Mutations in a minibinder against ribulose-phosphate 3-epimerase

A leucine on a strand of the target, ribulose-phosphate 3-epimerase from Enterobacteriaceae, sat at the centre of the site. Its backbone paired with the first strand of a 77-residue binder, and the binder's second helix lay against it. Structures and binding changes alike were computed, not measured in the lab.

Target sequence: MAKILPSIFGADILRLKDEIHFLEEEQTEILHVDLMDGTYVSNIAFGPNQIAAMKKASSMIFDVHMMLANPERHIDDVINTGAEMISVHYESTPHVHYIIQKIKKAGRKAGIVLNPGTSESVIEYLLDDIDYILLMTINPGQPGQTFIHKSLEKIR

Starting binder: FELTFFGSGHRSIIVIVEINGDDDDDDDVRDLVVKIILLLKRIAKDRNSRLRFRVDFDEDEDGNLTVTIRVRIEPLN

The two are predicted to dock like this:
């Protein structure tokens, strides 16, 4: 059974290897790892060297979420962490297709992150190149099952 | 959560919706999910294909919810 994408951001940094081991004991398959530069978002964590170290210590698949003001400068370092899944915010760069192509050429799964205000039509342009789309809420909200059930009723 | 991005020759797209903690409203995210799926449905139709999807829910101990929508575009023939 697949596990959700638990985030390592809230983990005790002084016990990070133990936190990773705990998630593996819980049969977590994919670890969500935020890479934040303090410019695109207010928080700072985790640098590529730290991500690479965690990857070496783990059997999990890493989903690295790039929250960077200039992802072009860091994409090669992120790829070199060994992360299997790498996502980039559509809004963070005018060169999103270049980022996506670098991820795909490296044999990794490429994701696009969309803010709610971004037109879904941009996906049509990228569809044949991306493997996944990541959507995140910024504020507290209703339980996700109600959220998704009501939303999916409109489609069927 | 299974990583079957490359299966029986059909392209799979995964839409992951992550709802953190006690988030109590984001109609824009809900609307975006619906718009994405409708767009994919139109694209599948243009490609003489149909859209198949599966929704999975998982909640951690902190109340964070991940909703994964696995979408396949399957040729009609």
């Amino acid at each position: 059974m697949a596990k959700i994408l638990p985030s390592i951001f809230g983990a005790d940094i002084l016990r990070l290897k133990d936190e990773i081991h705990f998630l593996e004991e819980e049969q977590t398959e994919i670890l969500h790892v935020d890479l934040m530069d303090g410019t695109y978002v207010s928080n700072i964590a985790f640098g590529p060297n730290q991500i690479a170290a965690m990857k070496k210590a783990s059997s999990m698949i890493f989903d690295v979420h790039m929250m960077l003001a200039n992802p072009e400068r860091h994409i090669d370092d992120v790829i070199n962490t060994g992360a299997e899944m790498i996502s980039v915010h559509y809004e963070s760069t005018p060169h999103v297709h270049y980022i996506i192509q670098k991820i795909k050429k490296a044999g990794r799964k490429a994701g696009i992150v969309l803010n709610p205000g971004t037109s879904e039509s941009v996906i049509e342009y990228l569809l044949d190149d991306i493997d996944y789309i990541l959507l995140m809420t910024i504020n507290p909200g209703q339980p996700g099952q109600t959220f998704i059930h009501k939303s999916l009723e409109k489609i069927r | 959560f299974e990583l079957t991005f490359f299966g029986s020759g059909h392209r799979s797209i995964i839409v992951i919706v992550e709802i953190n903690g006690d988030d109590d409203d984001d109609d824009d995210v809900r609307d975006l999910v619906v718009k994405i799926i409708l767009l994919l449905k139109r694209i599948a139709k243009d490609r003489n294909s149909r859209l198949r999807f599966r929704v999975d829910f998982d909640e951690d101990e902190d109340g964070n919810l991940t909703v994964t929508i696995r979408v396949r575009i399957e040729p009609l023939n």

Each binder mutant was compared with the reference, the best design up to that point.

Mutant 1. Alanine went in place of Val15, which touched target Ile133 and Leu135, and isoleucine in place of Arg42, which formed a salt bridge with target Glu124. With the reference as the baseline, the pair sharply lowered predicted affinity. No reliable pose emerged; reduced packing, the missing charge or both may have been responsible.

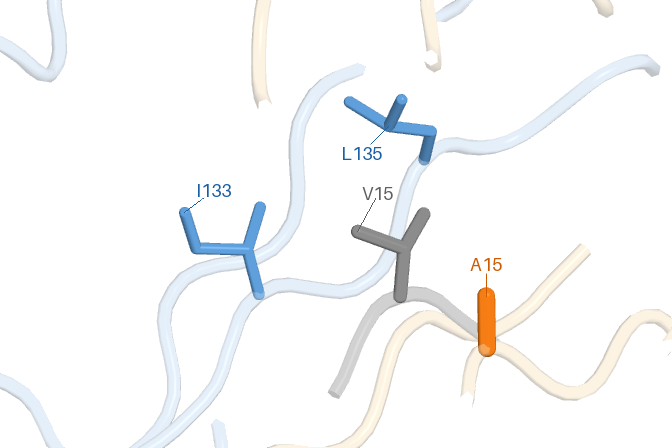
Alanine in place of Val15, with the old side chain gray, the new one orange, and target Ile133 and Leu135 blue. In every panel, a dashed line is a polar contact in that particular model; some don't hold up in repeat predictions, and the text doesn't count them.

Mutant 2. Proline went in place of Asp24, a loop residue that grazed target Asn139. In the prediction, this mutant seemed to bind less strongly than the reference. Its placement was uncertain, and so faint a contact did not explain the loss.

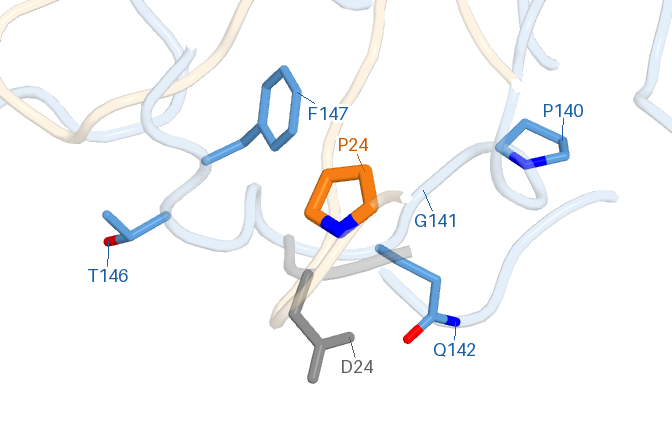
Proline in place of Asp24, near target Pro140, Gly141 and Gln142.

Mutant 3. Arginine went in place of Ile14, which paired with the target strand and touched its Tyr132, and leucine in place of Val33, against target Leu135 and Phe147. The predicted binding outlook was negative. Both positions kept their contacts, leaving the cause unclear, although arginine generally favors strands less than isoleucine does.

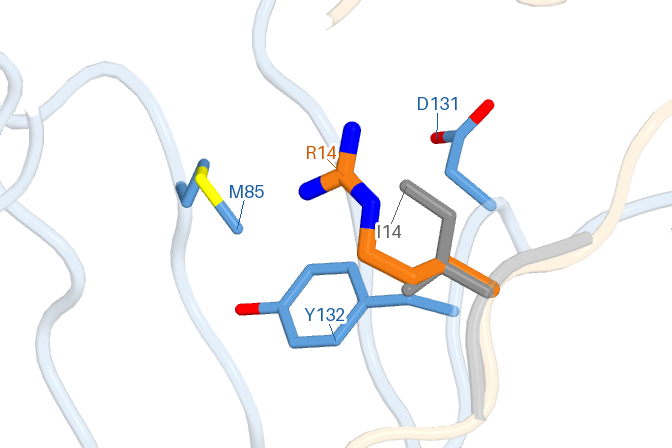
Arginine in place of Ile14, near target Met85, Asp131 and Tyr132.

Mutant 4. Phenylalanine went in place of Val15, beside target Ile133 and Leu135, and methionine in place of Asp60, which brushed target Ile4. Applied to this binder, the mutations were predicted to be detrimental to binding. No dependable complex resulted. The ring may have crowded the paired strands, though its effect was not isolated.

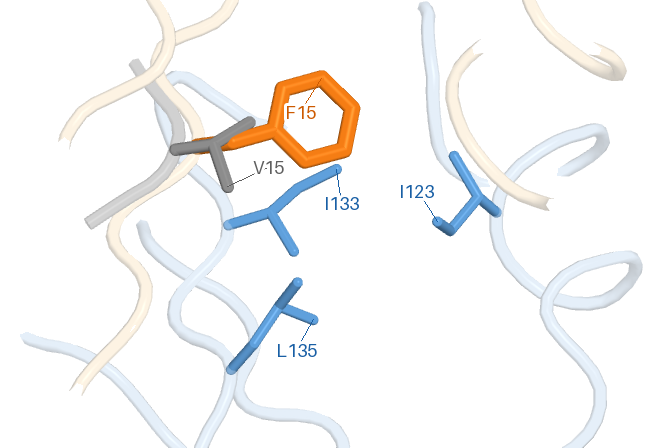
Phenylalanine in place of Val15, near target Ile123, Ile133 and Leu135.

Mutant 5. Arginine went in place of Ile13, which touched target Leu127 and Ile133, tyrosine in place of Leu38, against target Ile155, and threonine in place of Val55, against target Ile148. Per the model, affinity probably fell steeply. The pose was unresolved, but each mutation brought polarity to a hydrophobic contact, a plausible cost.

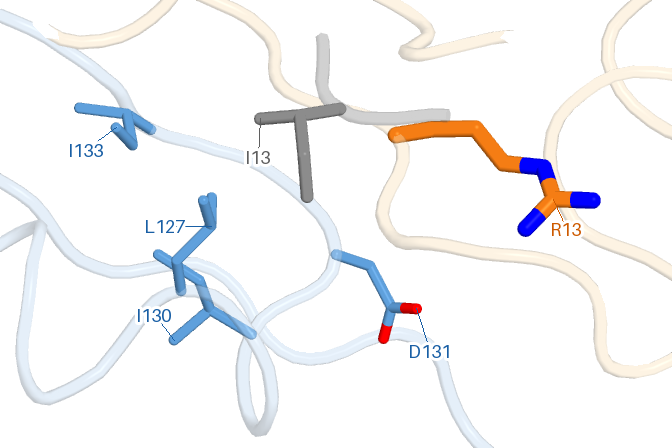
Arginine in place of Ile13, near target Leu127, Ile130 and Ile133.

Mutant 6. Alanine in place of Val15, beside target Ile133 and Leu135, was combined with arginine in place of Phe57, which lay on target Gly144, Gln145 and Ile148. Against the reference baseline, predicted affinity dropped greatly. The binder could not be placed with confidence. Sharing alanine with mutant 1 cast suspicion on that small side chain, though losing the aromatic ring could also have mattered.

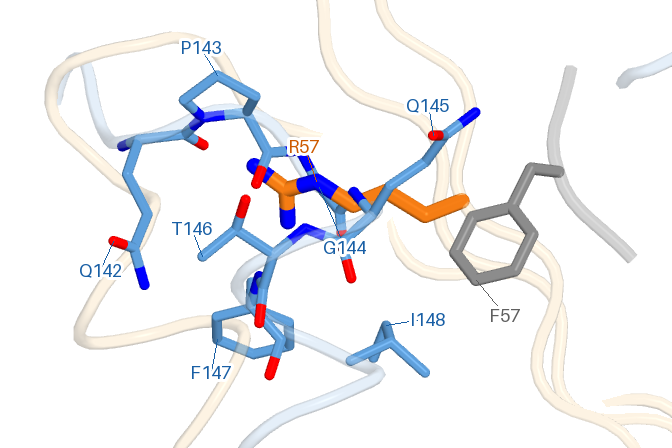
Arginine in place of Phe57, laid onto the earlier pose near target Gly144, Gln145 and Ile148.

Mutant 7. Lysine went in place of Glu18, which paired with target Leu135 and Thr137, and tryptophan in place of Ile36, which touched target Ile123, Ile133 and Leu135. As modelled, the mutant seemed to bind about as strongly as the reference and was set aside. In a shifted pose, the lysine reached target Leu5, His32 and Leu134, and the tryptophan added target Leu114 and Glu120. The helix lost contacts with target Pro116, perhaps offsetting those gains.

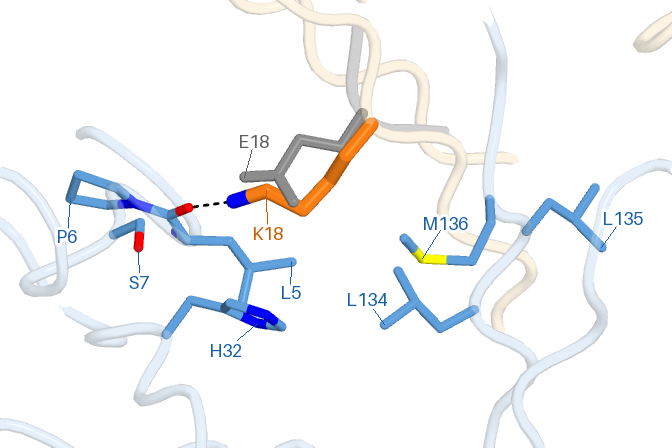
Lysine in place of Glu18, near target Leu5, His32 and Leu134.

Mutant 8. Glutamine went in place of Glu2, which skimmed target Glu29, and lysine in place of Asp23, which rested on target Asn139, Pro140 and Gly141. The computed binding outlook was negative. The binder sat differently, and neither new residue held a contact. Reversing the loop residue's charge may have dislodged it.

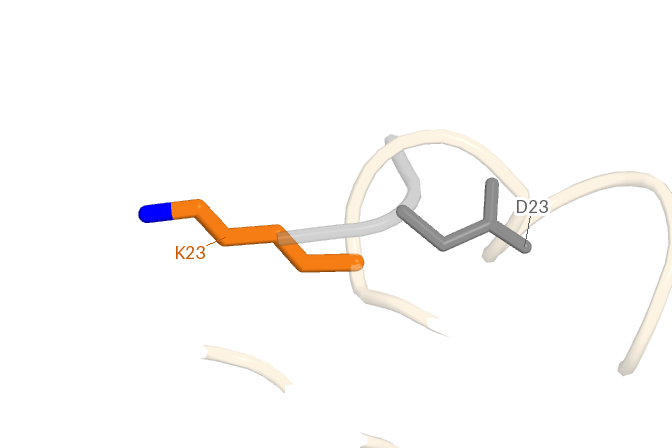
Lysine in place of Asp23, with the old binder laid onto the new pose.

Mutant 9. Isoleucine went in place of Val15, against target Ile133 and Leu135. On the helix, leucine went in place of both Val29, which touched target Pro116 and Thr137, and Arg30, which touched target Phe147. In this binder, the set was predicted to benefit binding, and it became the reference. Ile15 touched target Ile133, Leu29 spanned target Leu135 to Thr137, and Leu30 met target Phe147 and Ile148. Fuller hydrophobic packing probably helped, but no single mutation could be credited.

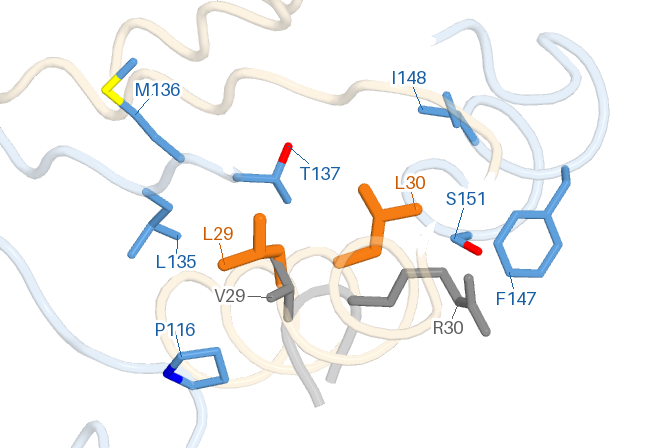
Leucines in place of Val29 and Arg30, near target Leu135, Met136, Thr137 and Phe147.

Mutant 10. Tyrosine went in place of Phe1, which lay on target Ile30 and Met85, and asparagine in place of Glu61, a loop residue with no lasting contact. Per the model, affinity probably did not change, and the reference stood. Neither new residue engaged the target, suggesting that the terminal ring's contacts were dispensable.

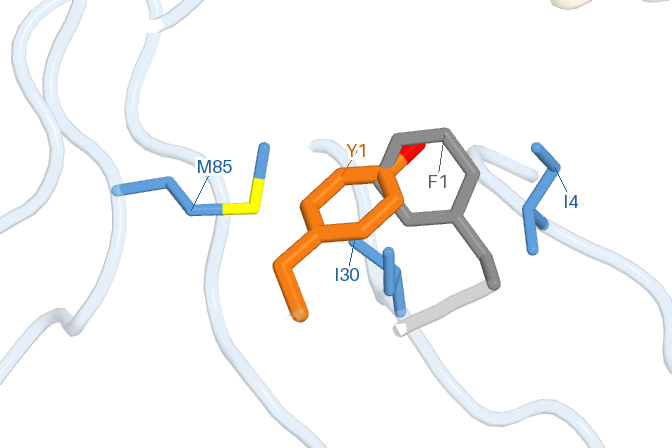
Tyrosine in place of Phe1, overlaid on the new pose near target Ile30 and Met85.

Mutant 11. Glycine went in place of Asp22, which brushed target Pro140. Predicted affinity stayed at the reference baseline, and the mutation was not kept. Glycine made no stable contact, so the acidic side chain had apparently contributed little.

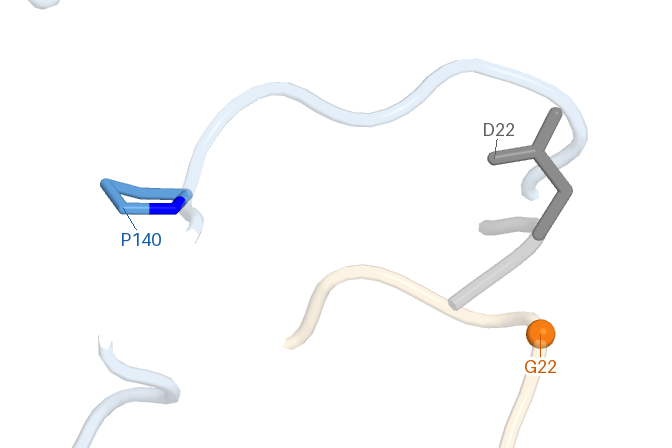
Glycine in place of Asp22, near target Pro140.

Mutant 12. Valine went in place of Lys41, which hydrogen-bonded to the backbone of target Ile155, and serine in place of Thr66, which grazed target Ile4. The modelled mutant seemed to bind about as strongly as the reference, which was retained. Both contacts disappeared and the pose shifted. Binder Ile15 and Glu18 met target Leu135 and Phe147 respectively, possibly compensating.

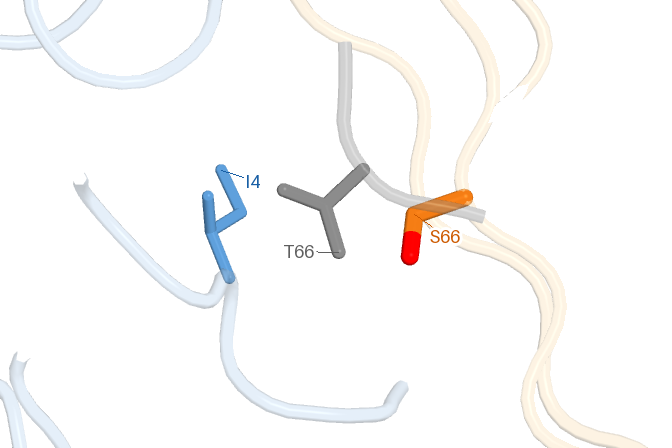
Serine in place of Thr66, near target Ile4.

Mutant 13. Threonine went in place of Ile16, which packed against target Leu5 and Leu134 and paired with target Ile133 and Leu135. The predicted outlook for binding was negative. The backbone bonds survived, but the contact with target Leu5 did not. Threonine is branched like isoleucine but smaller and polar, which probably suited these leucines less well.

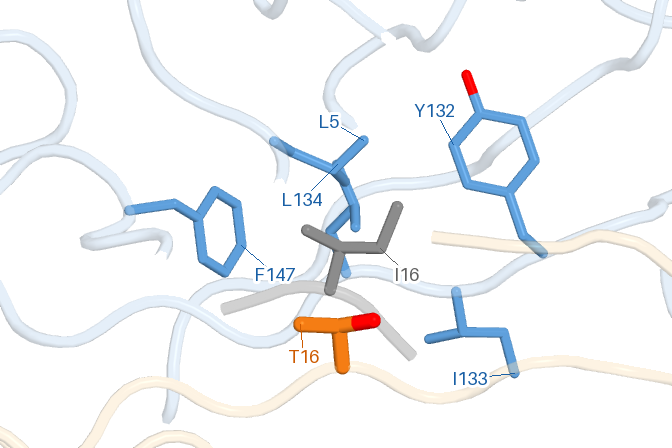
Threonine in place of Ile16, near target Leu5, Tyr132 and Leu134.

Mutant 14. Serine went in place of Phe1, which touched target Ile30 and Met85. Applied here, it was predicted to benefit binding and was carried forward. Serine held no contact, and binder Glu2 came near the like-charged target Glu29. The contacts did not explain the gain, especially as tyrosine had shed the same packing without benefit.

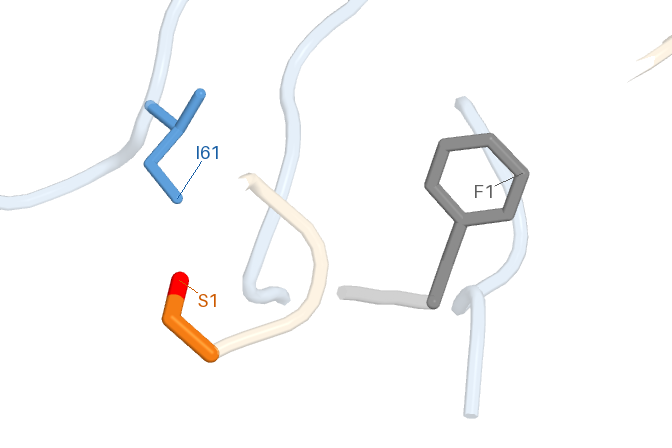
Serine in place of Phe1, overlaid on the new pose near target Ile61.

Mutant 15. Lysine went in place of Glu18, whose backbone paired with target Leu135 and Thr137, and tyrosine in place of Phe53, then without a stable contact. Per the model, the pair probably boosted affinity, and both were kept. Lys18 preserved the pairing, hydrogen-bonded to the backbone of target Leu5 and lay against target His32, Leu134 and Met136. Tyr53 only brushed target Ile155. Lysine's reach offered a plausible reason, but it was not tested alone and had brought no net gain alongside Trp36.

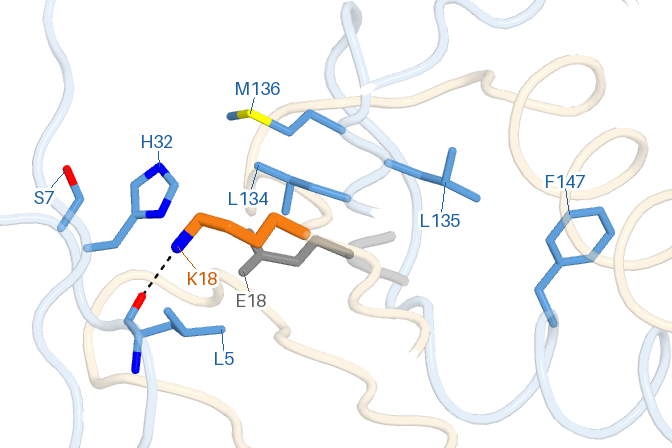
Lysine in place of Glu18, near target Leu5, His32, Leu134 and Met136.

Mutant 16. Leucine went in place of Ile13, which touched target Ile130 and Ile133, and valine in place of Leu38, by then out of steady contact. Computed affinity remained at baseline, so the reference stood. Leu13 kept both partners and added target Tyr132, suggesting that a similar aliphatic side chain served equally well.

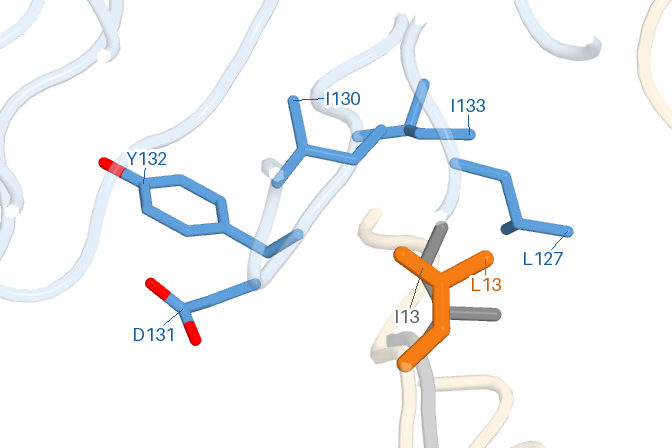
Leucine in place of Ile13, near target Ile130, Tyr132 and Ile133.

Mutant 17. Glycine went in place of Asp22, which grazed target Asn139, and proline in place of Asp24, which grazed target Asn139 and Pro140. In the prediction, binding seemed about as strong as the reference's, and the pair was not adopted. Binder Gly21 gained a backbone bond with target Gly141. Glycine's flexibility, or the intervening mutations, may have accommodated the proline disfavored in mutant 2.

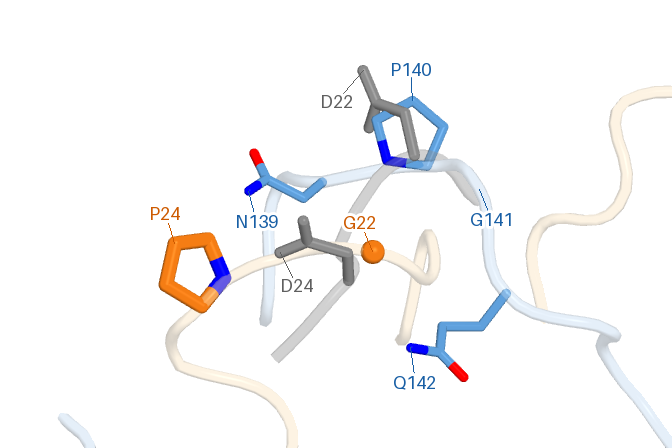
Glycine in place of Asp22 and proline in place of Asp24, overlaid on the new pose near target Asn139 to Gln142.

Mutant 18. Glycine alone went in place of Asp22, in light contact with target Asn139. The computed binding outlook was neutral, leaving the reference unchanged. Glycine merely skimmed target Pro140, apparently trading one marginal contact for another.

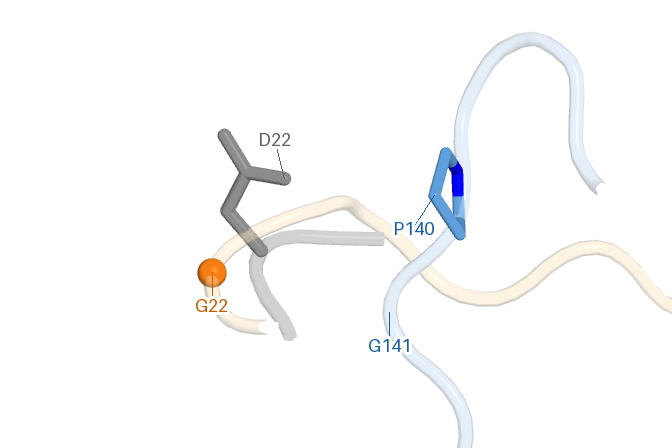
Glycine in place of Asp22, near target Pro140 and Gly141.

Mutant 19. Lysine went in place of Arg11, which by then only brushed target Asp128, and glycine in place of Asp22, which grazed target Asn139. Applied to this binder, the pair was predicted to benefit binding and was adopted. Lys11 lay against target Leu127 and hydrogen-bonded to the backbones of target Leu127 and Ile130, while Gly22 held no contact. Since glycine alone had been neutral, lysine probably made the difference, perhaps by restoring bonds that arginine had made in the starting design.

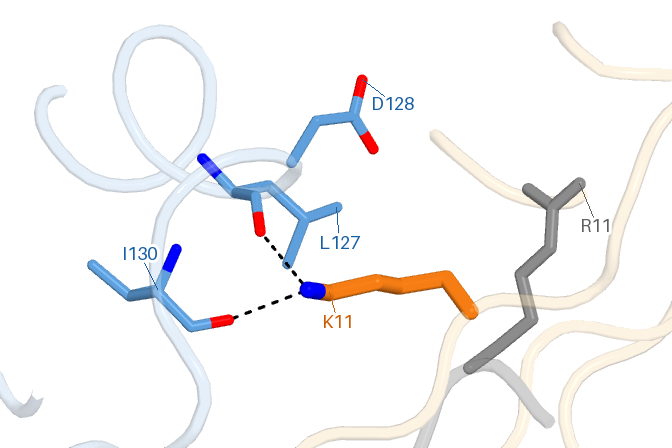
Lysine in place of Arg11, near target Leu127, Asp128 and Ile130.

Mutant 19 was the best design, with a confidently modelled interface and far better predicted binding than the start. It carried Ser1, Lys11, Ile15, Lys18, Gly22, Leu29, Leu30 and Tyr53.

Final binder: SELTFFGSGHKSIIIIVKINGGDDDDDDLLDLVVKIILLLKRIAKDRNSRLRYRVDFDEDEDGNLTVTIRVRIEPLN

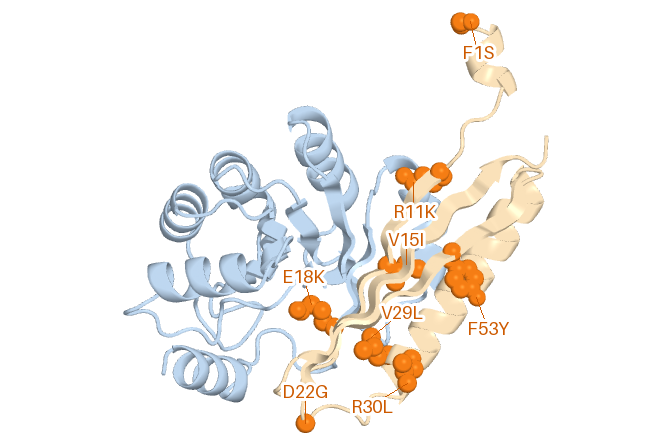
The final complex, with the target pale blue, the binder pale orange and the mutated side chains as orange spheres.

The predictions favored a binder strand paired through positions 14, 16 and 18 with the target backbone from Asp131 to Thr137. Aliphatic side chains suited its middle: isoleucine or leucine at 13, and isoleucine at 14, 15 and 16. Lysines at 11 and 18 fastened its ends to the target backbone. On the binder helix, Leu29, Leu32, Ile36, Leu39, Leu40 and Ile43 covered the hydrophobic surface around target Ile123, Leu127, Ile133 and Leu135, while binder Arg47 formed a salt bridge with target Asp128.

The predictions preferred serine to an aromatic residue at binder position 1, and disfavored threonine at 16 and proline at 24 in the starting loop. Less certainly, because these mutations came with others, they argued against alanine or phenylalanine at 15, arginine at 13, 14 or 57, and lysine at 23.